# Designing a minibinder against a bacterial 8-oxo-dGTP diphosphatase

The surface this minibinder covers on a bacterial 8-oxo-dGTP diphosphatase consists of several β-strands, the loops beside them and the start of a helix. Hydrophobic and aromatic side chains lie along the strands, with polar and charged groups nearby.

Target sequence: MLPIIVTAAILREGETVLITRRPLQSKHGGLWEFPGGKLDPNETPQEGLRRELREELGIDSEVGDIFEVVYFRYPQTPVLILAYECRHLDGVIQNIEVSEHRWVPVTELHRYDILPADAPIIARLQR

Starting binder, 85 residues: MKLTKEEKQKIALKSVKKFLESFADALKRMVDELSDEEIEIHIAILFDLFALEAKKLNPENRKKAKKLLDKLIKEVKEKQEKKNQ

Structure prediction before any mutation:
């Protein structure tokens, strides 16, 4: 079964990273995740991630190197997550397609109900 | 100051190579946890993403990037073979 390809952003400020909360009525509503989304046809992962950060948070970003690749087997459909180091360039973060955003110290990520597919990303951030 | 055409190509090639290396390294770390079919799916995805990433490369640099891709896939398959022994 072919996975859905998803991008994710690692946006840092000091020892914190940005996580966002899904809208309550969405799939997995109320859980936290790294910002990003499904890759559209014919865009690179970097193009897709810049688009998603603009759509969800209203910010311009620089997408750097890939940080981690995660394959996660959800019961319905597997996902392949392409997580990238990113830098915030312009714009004030707005909650456009997310219910909440929060800068969280990397050591405190365990306090949040973060999507299970993001666990390997958290583990790598904490090494 | 504007970058020359050749300077843009050098930057683009470096970016594509880093993408290939990072994806392949991650895939090598996952080989023991993936079935043979899942490994082949990741390789196919890497080829598809390479085609997109390489659009900005001139023909000479596309050949260089493709040579790296082939080398990295060979390394993944070698690790897969050791897993299956």
């Amino acid at each position: 079964m072919l996975p859905i390809i998803v991008t994710a952003a690692i946006l840092r400020e000091g020892e914190t990273v940005l996580i966002t909360r899904r809208p309550l009525q969405s799939k997995h509503g109320g859980l936290w995740e790294f910002p990003g989304g499904k890759l559209d046809p014919n865009e690179t992962p970097q193009e897709g991630l810049r688009r998603e950060l603009r759509e969800e948070l209203g910010i311009d970003s620089e997408v750097g190197d890939i940080f981690e690749v995660v394959y996660f087997r959800y019961p319905q459909t597997p996902v392949l997550i392409l997580a990238y180091e990113c830098r915030h360039l312009d714009g004030v973060i707005q909650n456009i397609e997310v219910s909440e955003h929060r800068w969280v110290p990397v050591t405190e990520l365990h306090r949040y109900d973060i999507l299970p597919a993001d666990a390997p990303i958290i583990a790598r951030l904490q090494r | 100051m504007k970058l020359t055409k050749e300077e843009k190509q050098k930057i683009a090639l470096k970016s594509v190579k880093k993408f290939l290396e990072s994806f392949a390294d991650a895939l090598k770390r996952m080989v023991d946890e993936l079935s043979d079919e899942e490994i082949e799916i990741h390789i196919a995805i890497l080829f598809d993403l390479f085609a997109l990433e390489a659009k900005k490369l001139n023909p000479e640099n596309r050949k260089k990037a493709k040579k790296l891709l082939d080398k990295l896939i060979k390394e993944v398959k070698e690790k897969q073979e050791k897993k299956n022994q």

Two binder helices and their connecting loop face this surface. Each trial makes one or two substitutions in the best binder so far, the working design, and is compared with it. All structures and binding effects here are computed estimates that only experiments could confirm.

## The strand surface and its borders

The first trial puts valine in place of Ala26 in the binder's first helix and serine in place of Glu38 in its second. In the presence of both, predicted binding appears greatly diminished. Valine touches the target's Val69, as alanine does. Glutamate, however, packs and hydrogen-bonds with the target's Tyr71 and forms a salt bridge with Arg73, whereas serine holds no steady contact. The binder's Arg29 also loses its salt bridge to the target's Glu68. Crowding by valine or lost contact with Tyr71 could be responsible, and the pair is discarded.

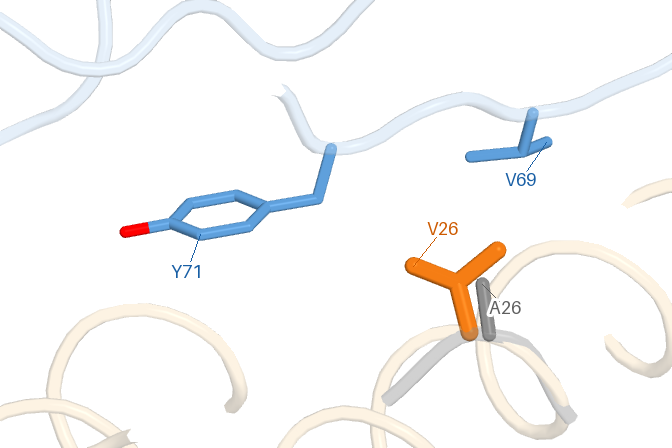
Valine in place of Ala26 near the target's Val69 and Tyr71, with the old binder laid onto the new pose, the old side chain gray, the new one orange and target residues blue. In every panel, a dashed line is a polar contact in that particular model; the text counts only contacts that most of the models share.

The binder bearing asparagine in place of His42, in the second helix, is predicted to outperform the working design. Both side chains rest against the target's Tyr71. An amide can lie against an aromatic ring much as histidine can, so the contacts do not explain the gain. Asn42 is carried forward.

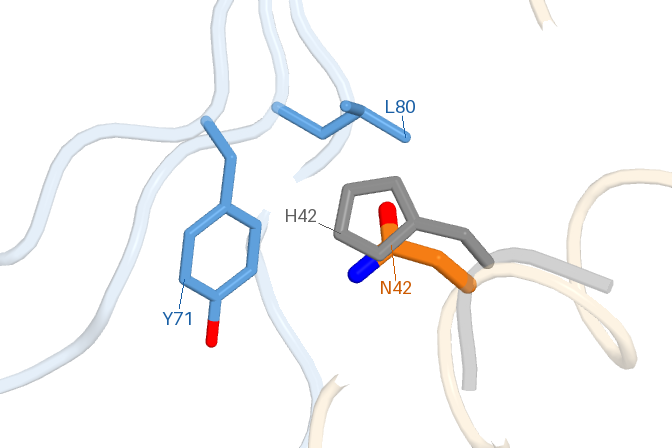
Asparagine in place of His42, with the target's Tyr71 and Leu80.

Should the binder carry tyrosine in place of Leu49, farther along that helix, its affinity is expected to fall. Leucine packs against the target's Pro45, while tyrosine also reaches Ile5 and Leu39. Wider contact need not mean better fit: the rigid ring may crowd these side chains, or its hydroxyl may lack a partner among them. Leu49 stays.

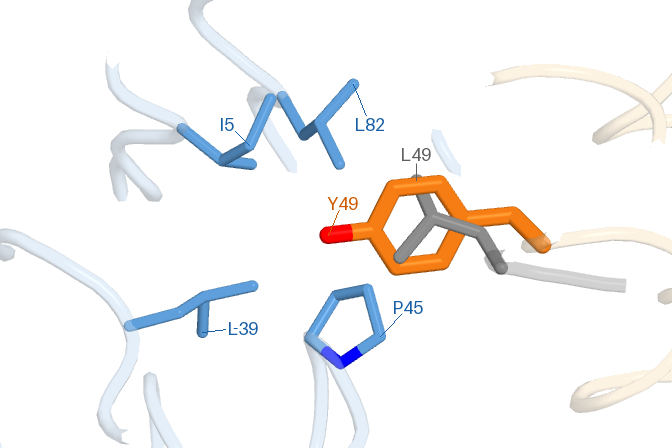
Tyrosine in place of Leu49, with the target's Ile5, Leu39, Pro45 and Leu82.

## The leucine patch and the neighboring loops

With lysine in place of Phe23 in the first helix and histidine in place of Leu52 in the second, the modelled complex seems far more loosely bound. Phenylalanine covers the target's Val69, Leu80 and Leu82, and leucine rests on the target's Asn42. The variant has no reliable pose, so its contacts are unknown. Placing a charge on a hydrophobic patch is a plausible cost, although the two effects cannot be separated. Neither substitution is kept.

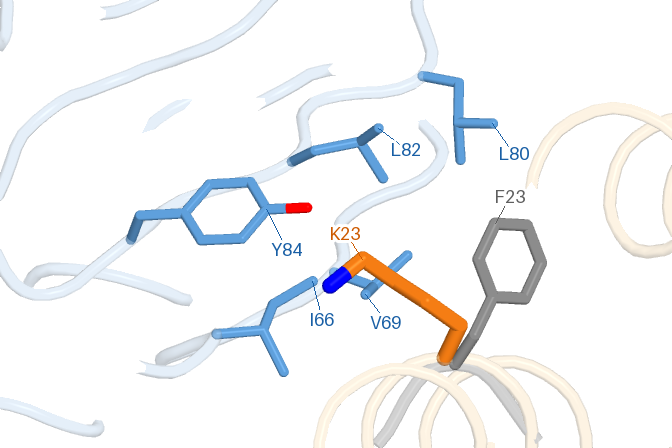
Lysine in place of Phe23, with the variant laid onto the earlier design's pose near the target's Ile66, Val69, Leu80, Leu82 and Tyr84.

In the presence of alanine in place of Ser22, in the first helix, predicted binding appears enhanced. Both residues pack against the target's Ile66. A methyl group probably suits this nonpolar neighbor better than a hydroxyl does, and alanine also favors helix formation. Ala22 joins the working design.

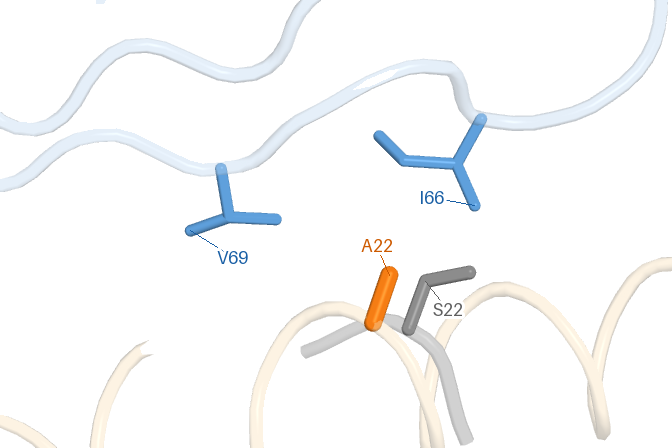
Alanine in place of Ser22, with the target's Ile66 and Val69.

The binder bearing isoleucine in place of Phe23 is predicted to perform like the working design. Where the ring covers the target's Val69, Leu80 and Leu82, isoleucine only grazes Val69. The binder's Leu46 takes over from Ile45 against the target's Leu80, and Ser15 and Arg29 gain hydrogen bonds while Glu33 and Glu38 lose theirs. These adjustments may compensate for a smaller side chain that is still hydrophobic. Phe23 is retained.

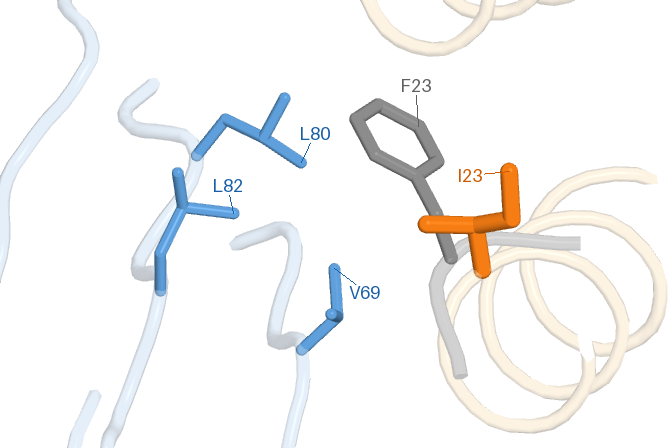
Isoleucine in place of Phe23, with the target's Val69, Leu80 and Leu82.

Should the binder carry glycine in place of Leu52, its affinity is expected to hold steady. Leucine leans on the target's Asn42, and glycine, lacking a side chain, keeps no lasting contact. Nonpolar packing against this polar loop residue apparently contributes little. The working design is unchanged.

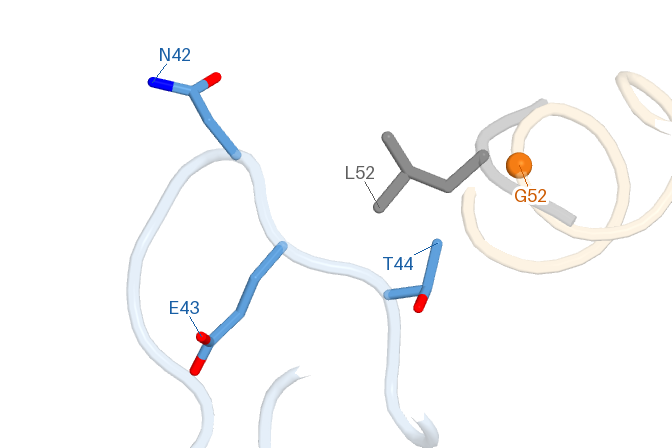
Glycine in place of Leu52, with the target's Asn42, Glu43 and Thr44.

With leucine in place of Ile45, in the second helix, the modelled complex seems just as tightly bound. Isoleucine touches the target's Pro3 and Leu80. Leucine keeps only Pro3, but the binder's Leu49 now meets the target's Ile5. One hydrophobic contact seems to offset another, and Ile45 remains.

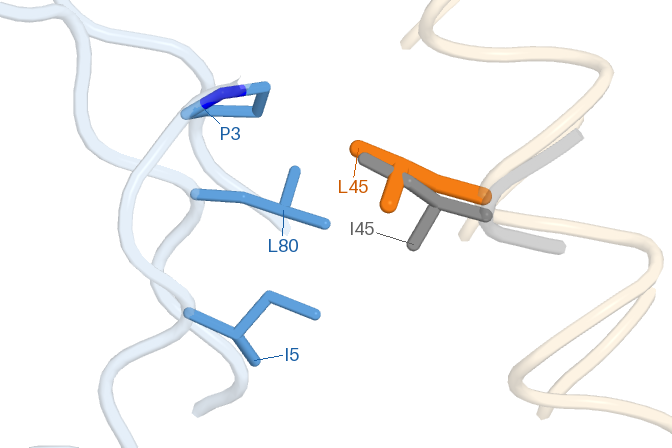
Leucine in place of Ile45, with the target's Pro3, Ile5 and Leu80.

## Around the target's Tyr71 and Gln46

In the presence of phenylalanine in place of Met30, in the first helix, predicted binding appears unaffected. Methionine lies against the target's Tyr71, and the ring contacts both Tyr71 and Val70. Meanwhile the binder's Phe23 loses touch with the target's Val69, which may cancel any benefit. Met30 is kept.

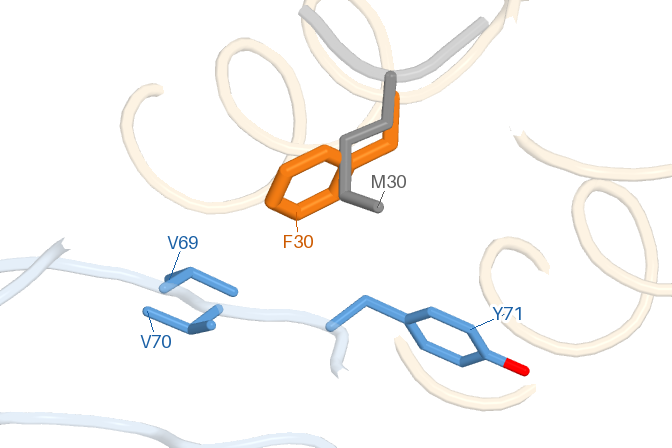
Phenylalanine in place of Met30, with the target's Val69, Val70 and Tyr71.

The binder bearing valine in place of Leu34, in the connecting loop, and glutamine in place of Glu53, in the second helix, is predicted to outperform the working design. Valine keeps leucine's contact with the target's Tyr71 and adds Arg73. Glutamine preserves the hydrogen bond to the target's Gln46 and also packs against Thr44 and Pro45, perhaps because a neutral amide settles more easily beside this acidic stretch. Elsewhere the binder's Arg29 gains a hydrogen bond to the backbone of the target's Val69, while Phe23 loses contact with Val69 and Ile45 with Leu80. Either substitution could supply the gain, and both are carried forward.

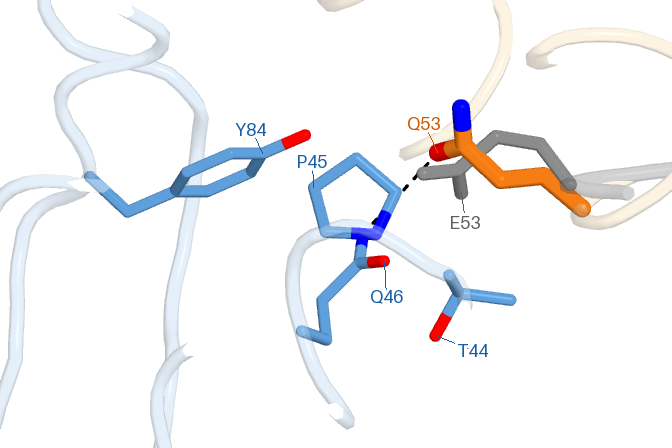
Glutamine in place of Glu53, with the target's Thr44, Pro45, Gln46 and Tyr84.

Should the binder carry isoleucine in place of Glu38, its affinity is expected to stay about level. Glutamate's hydrogen bond to the target's Tyr71 and salt bridge to Arg73 give way to packing on the tyrosine, and the binder's Val34 loses Arg73. Nonpolar contact can apparently stand in for these polar bonds, so their loss alone is unlikely to explain the earlier result with serine. Glu38 stays.

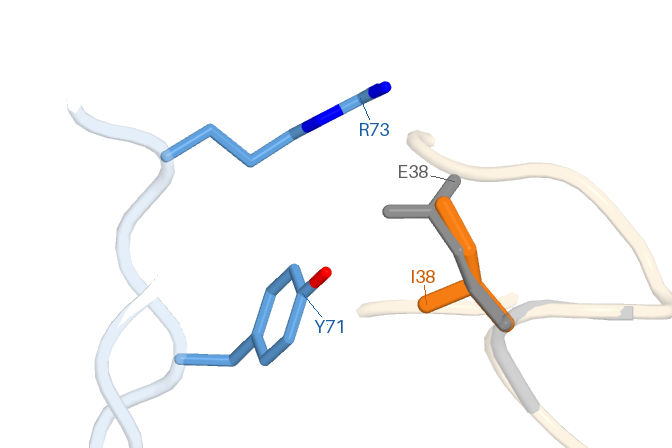
Isoleucine in place of Glu38, with the target's Tyr71 and Arg73.

With arginine in place of Glu33, at the end of the first helix, and isoleucine again in place of Glu38, the modelled complex seems just as tightly bound. Isoleucine packs on the target's Tyr71 as before, and the binder's Val34 again loses Arg73. Residue 33 hydrogen-bonds to the target's Arg73 through its own backbone, which probably explains why reversing its charge matters so little. Neither substitution is adopted.

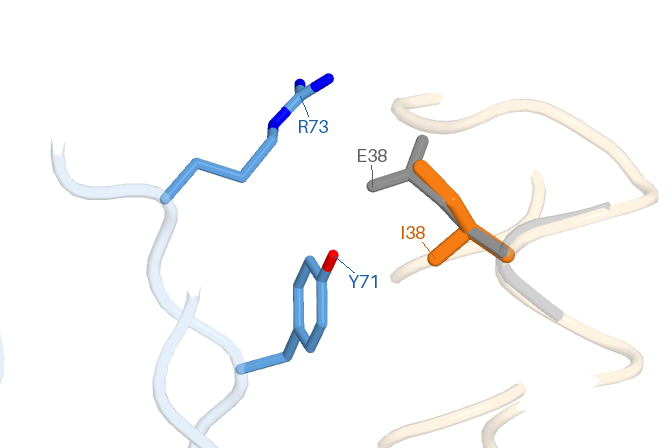
Isoleucine in place of Glu38 in the double variant, with the target's Tyr71 and Arg73.

## The rim near the target's Asp65 and Thr44

In the presence of alanine in place of Ser15, in the first helix, predicted binding appears unchanged. Serine only brushes the target's Gln46 and Asp65, and alanine brushes Asp65 alone. The hydroxyl seems to contribute little here, and the working design keeps Ser15.

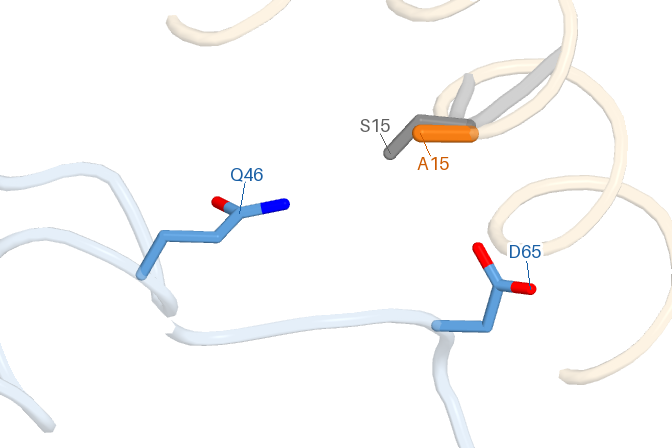
Alanine in place of Ser15, with the target's Gln46 and Asp65.

The binder bearing lysine in place of Ser15 is predicted to match the working design. The longer side chain skims the target's Val63, Gly64 and Asp65 without forming a salt bridge. Simply placing a positive charge near an acid appears insufficient, and serine remains.

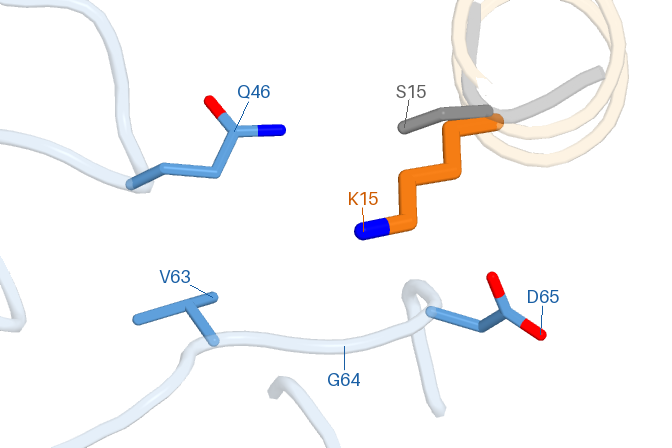
Lysine in place of Ser15, with the target's Gln46, Val63, Gly64 and Asp65.

Should the binder carry isoleucine in place of Leu52, its affinity is expected to hold steady. Isoleucine touches the target's Thr44 as well as Asn42. The binder's Lys56 gains a salt bridge to the target's Glu47, and Ser15 replaces Gln53 as the hydrogen-bond partner of the target's Gln46, while Ile41 loses the target's Leu2. As with glycine, position 52 seems permissive, and leucine is retained.

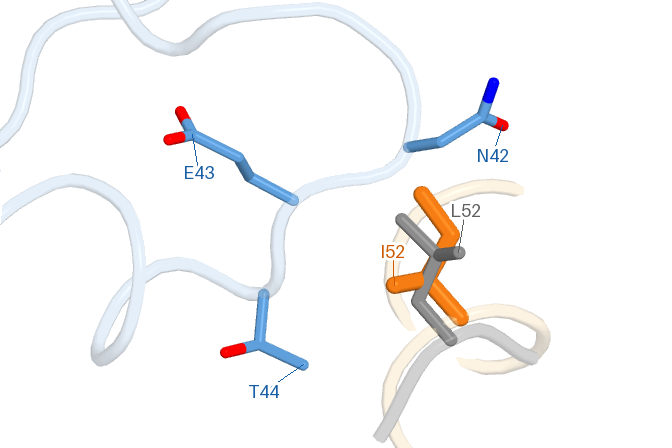
Isoleucine in place of Leu52, with the target's Asn42, Glu43 and Thr44.

## The face containing the target's Leu80

With methionine in place of the binder's Asn42, the modelled complex seems as tightly bound as before. Asparagine meets only the target's Tyr71, whereas methionine also reaches Pro3 and Leu80. The binder's Ile41 loses the target's Leu2, possibly offsetting the added packing. Since this longer side chain is tolerated, small size alone is unlikely to explain asparagine's advantage over histidine. Asparagine stays.

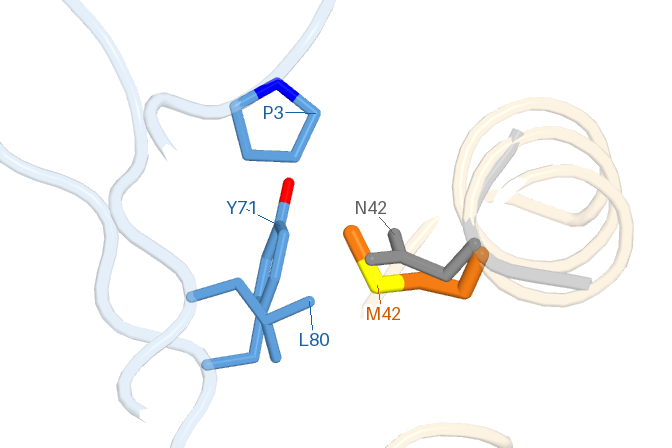
Methionine in place of the binder's Asn42, with the target's Pro3, Tyr71 and Leu80.

In the presence of tryptophan in place of Phe23, predicted binding appears diminished. Both rings contact the target's Leu80 and Leu82, but with tryptophan the binder's Phe19 loses Leu82 and Ile41 loses Leu2. The bulkier ring may push its neighbors off the surface, suggesting a size limit that phenylalanine and isoleucine both respect. Phe23 is kept.

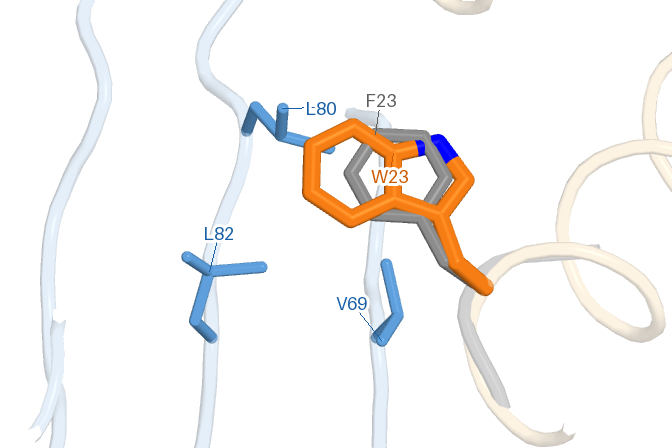
Tryptophan in place of Phe23, with the target's Val69, Leu80 and Leu82.

The binder bearing lysine in place of Phe23 and glutamate in place of Gln53 is predicted to fall far short of the working design. Lysine touches the target's Leu80 but not Leu82. Glutamate hydrogen-bonds to the target's Gln46 and Tyr84 but gives up the packing on Thr44 and Pro45. The binder's Ile41, Ile45 and Leu52 also lose contacts. Lysine is the likelier cause, since both variants containing it fare poorly and earlier working designs carried Glu53, but it is never tested alone. Both substitutions are discarded.

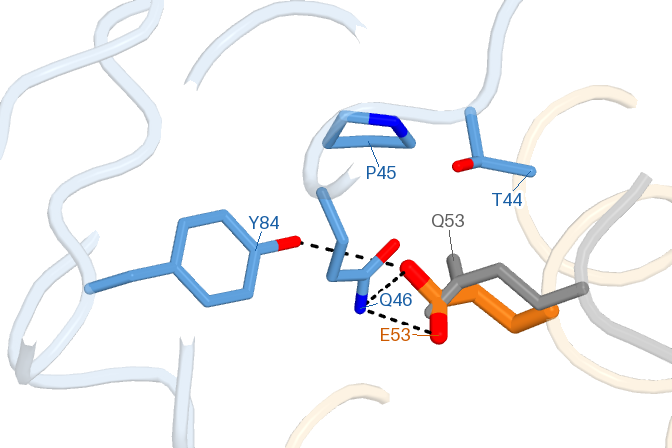
Glutamate in place of Gln53, with the target's Thr44, Pro45, Gln46 and Tyr84.

## What the target asks of a binder

The best design overall carries Ala22, Val34, Asn42 and Gln53. It is predicted to bind far better than the starting binder, and its interface is modelled with confidence.

Final sequence: MKLTKEEKQKIALKSVKKFLEAFADALKRMVDEVSDEEIEINIAILFDLFALQAKKLNPENRKKAKKLLDKLIKEVKEKQEKKNQ

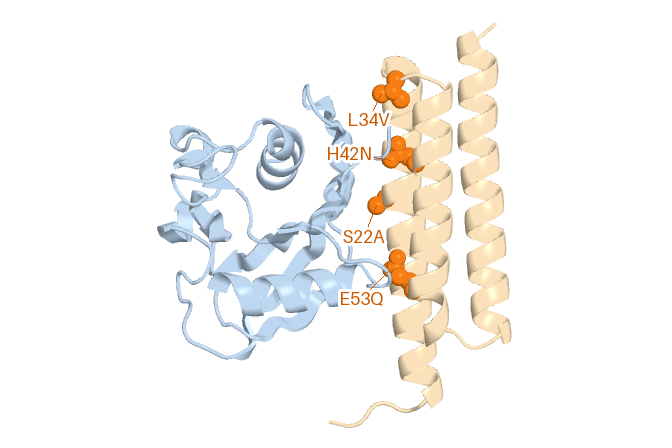
The final complex, with the target pale blue, the binder pale orange and side chains that differ from the start shown as orange spheres.

The predictions favor a nonpolar face of moderate bulk against the target's strands. The binder's Phe19 and Phe23 cover the target's Leu82, with Phe23 also on Leu80, while Ala22 and Ala26 sit against Ile66 and Val69. Position 23 suits phenylalanine or isoleucine, and position 22 prefers alanine to serine. The binder's Ile41 and Ile45 extend this face over the target's Leu2, Pro3 and Ile5.

The target's Tyr71 is surrounded by the binder's Met30, Val34, Glu38 and Asn42. Position 30 also accepts phenylalanine, position 38 accepts isoleucine, and position 42 does better with asparagine or methionine than with histidine. At the borders, the binder's Lys18 and Arg29 pair with the target's Asp65 and Glu68, though neither is varied. The binder's Gln53, favored together with Val34, packs and hydrogen-bonds at the start of the target's helix. Binder positions 15, 33 and 52 appear tolerant.

The predictions argue against tryptophan at binder position 23, tyrosine at 49, combinations containing lysine at 23, and valine at 26 paired with serine at 38. On this surface they favor side chains that fit without crowding and keep charge away from the leucine patch.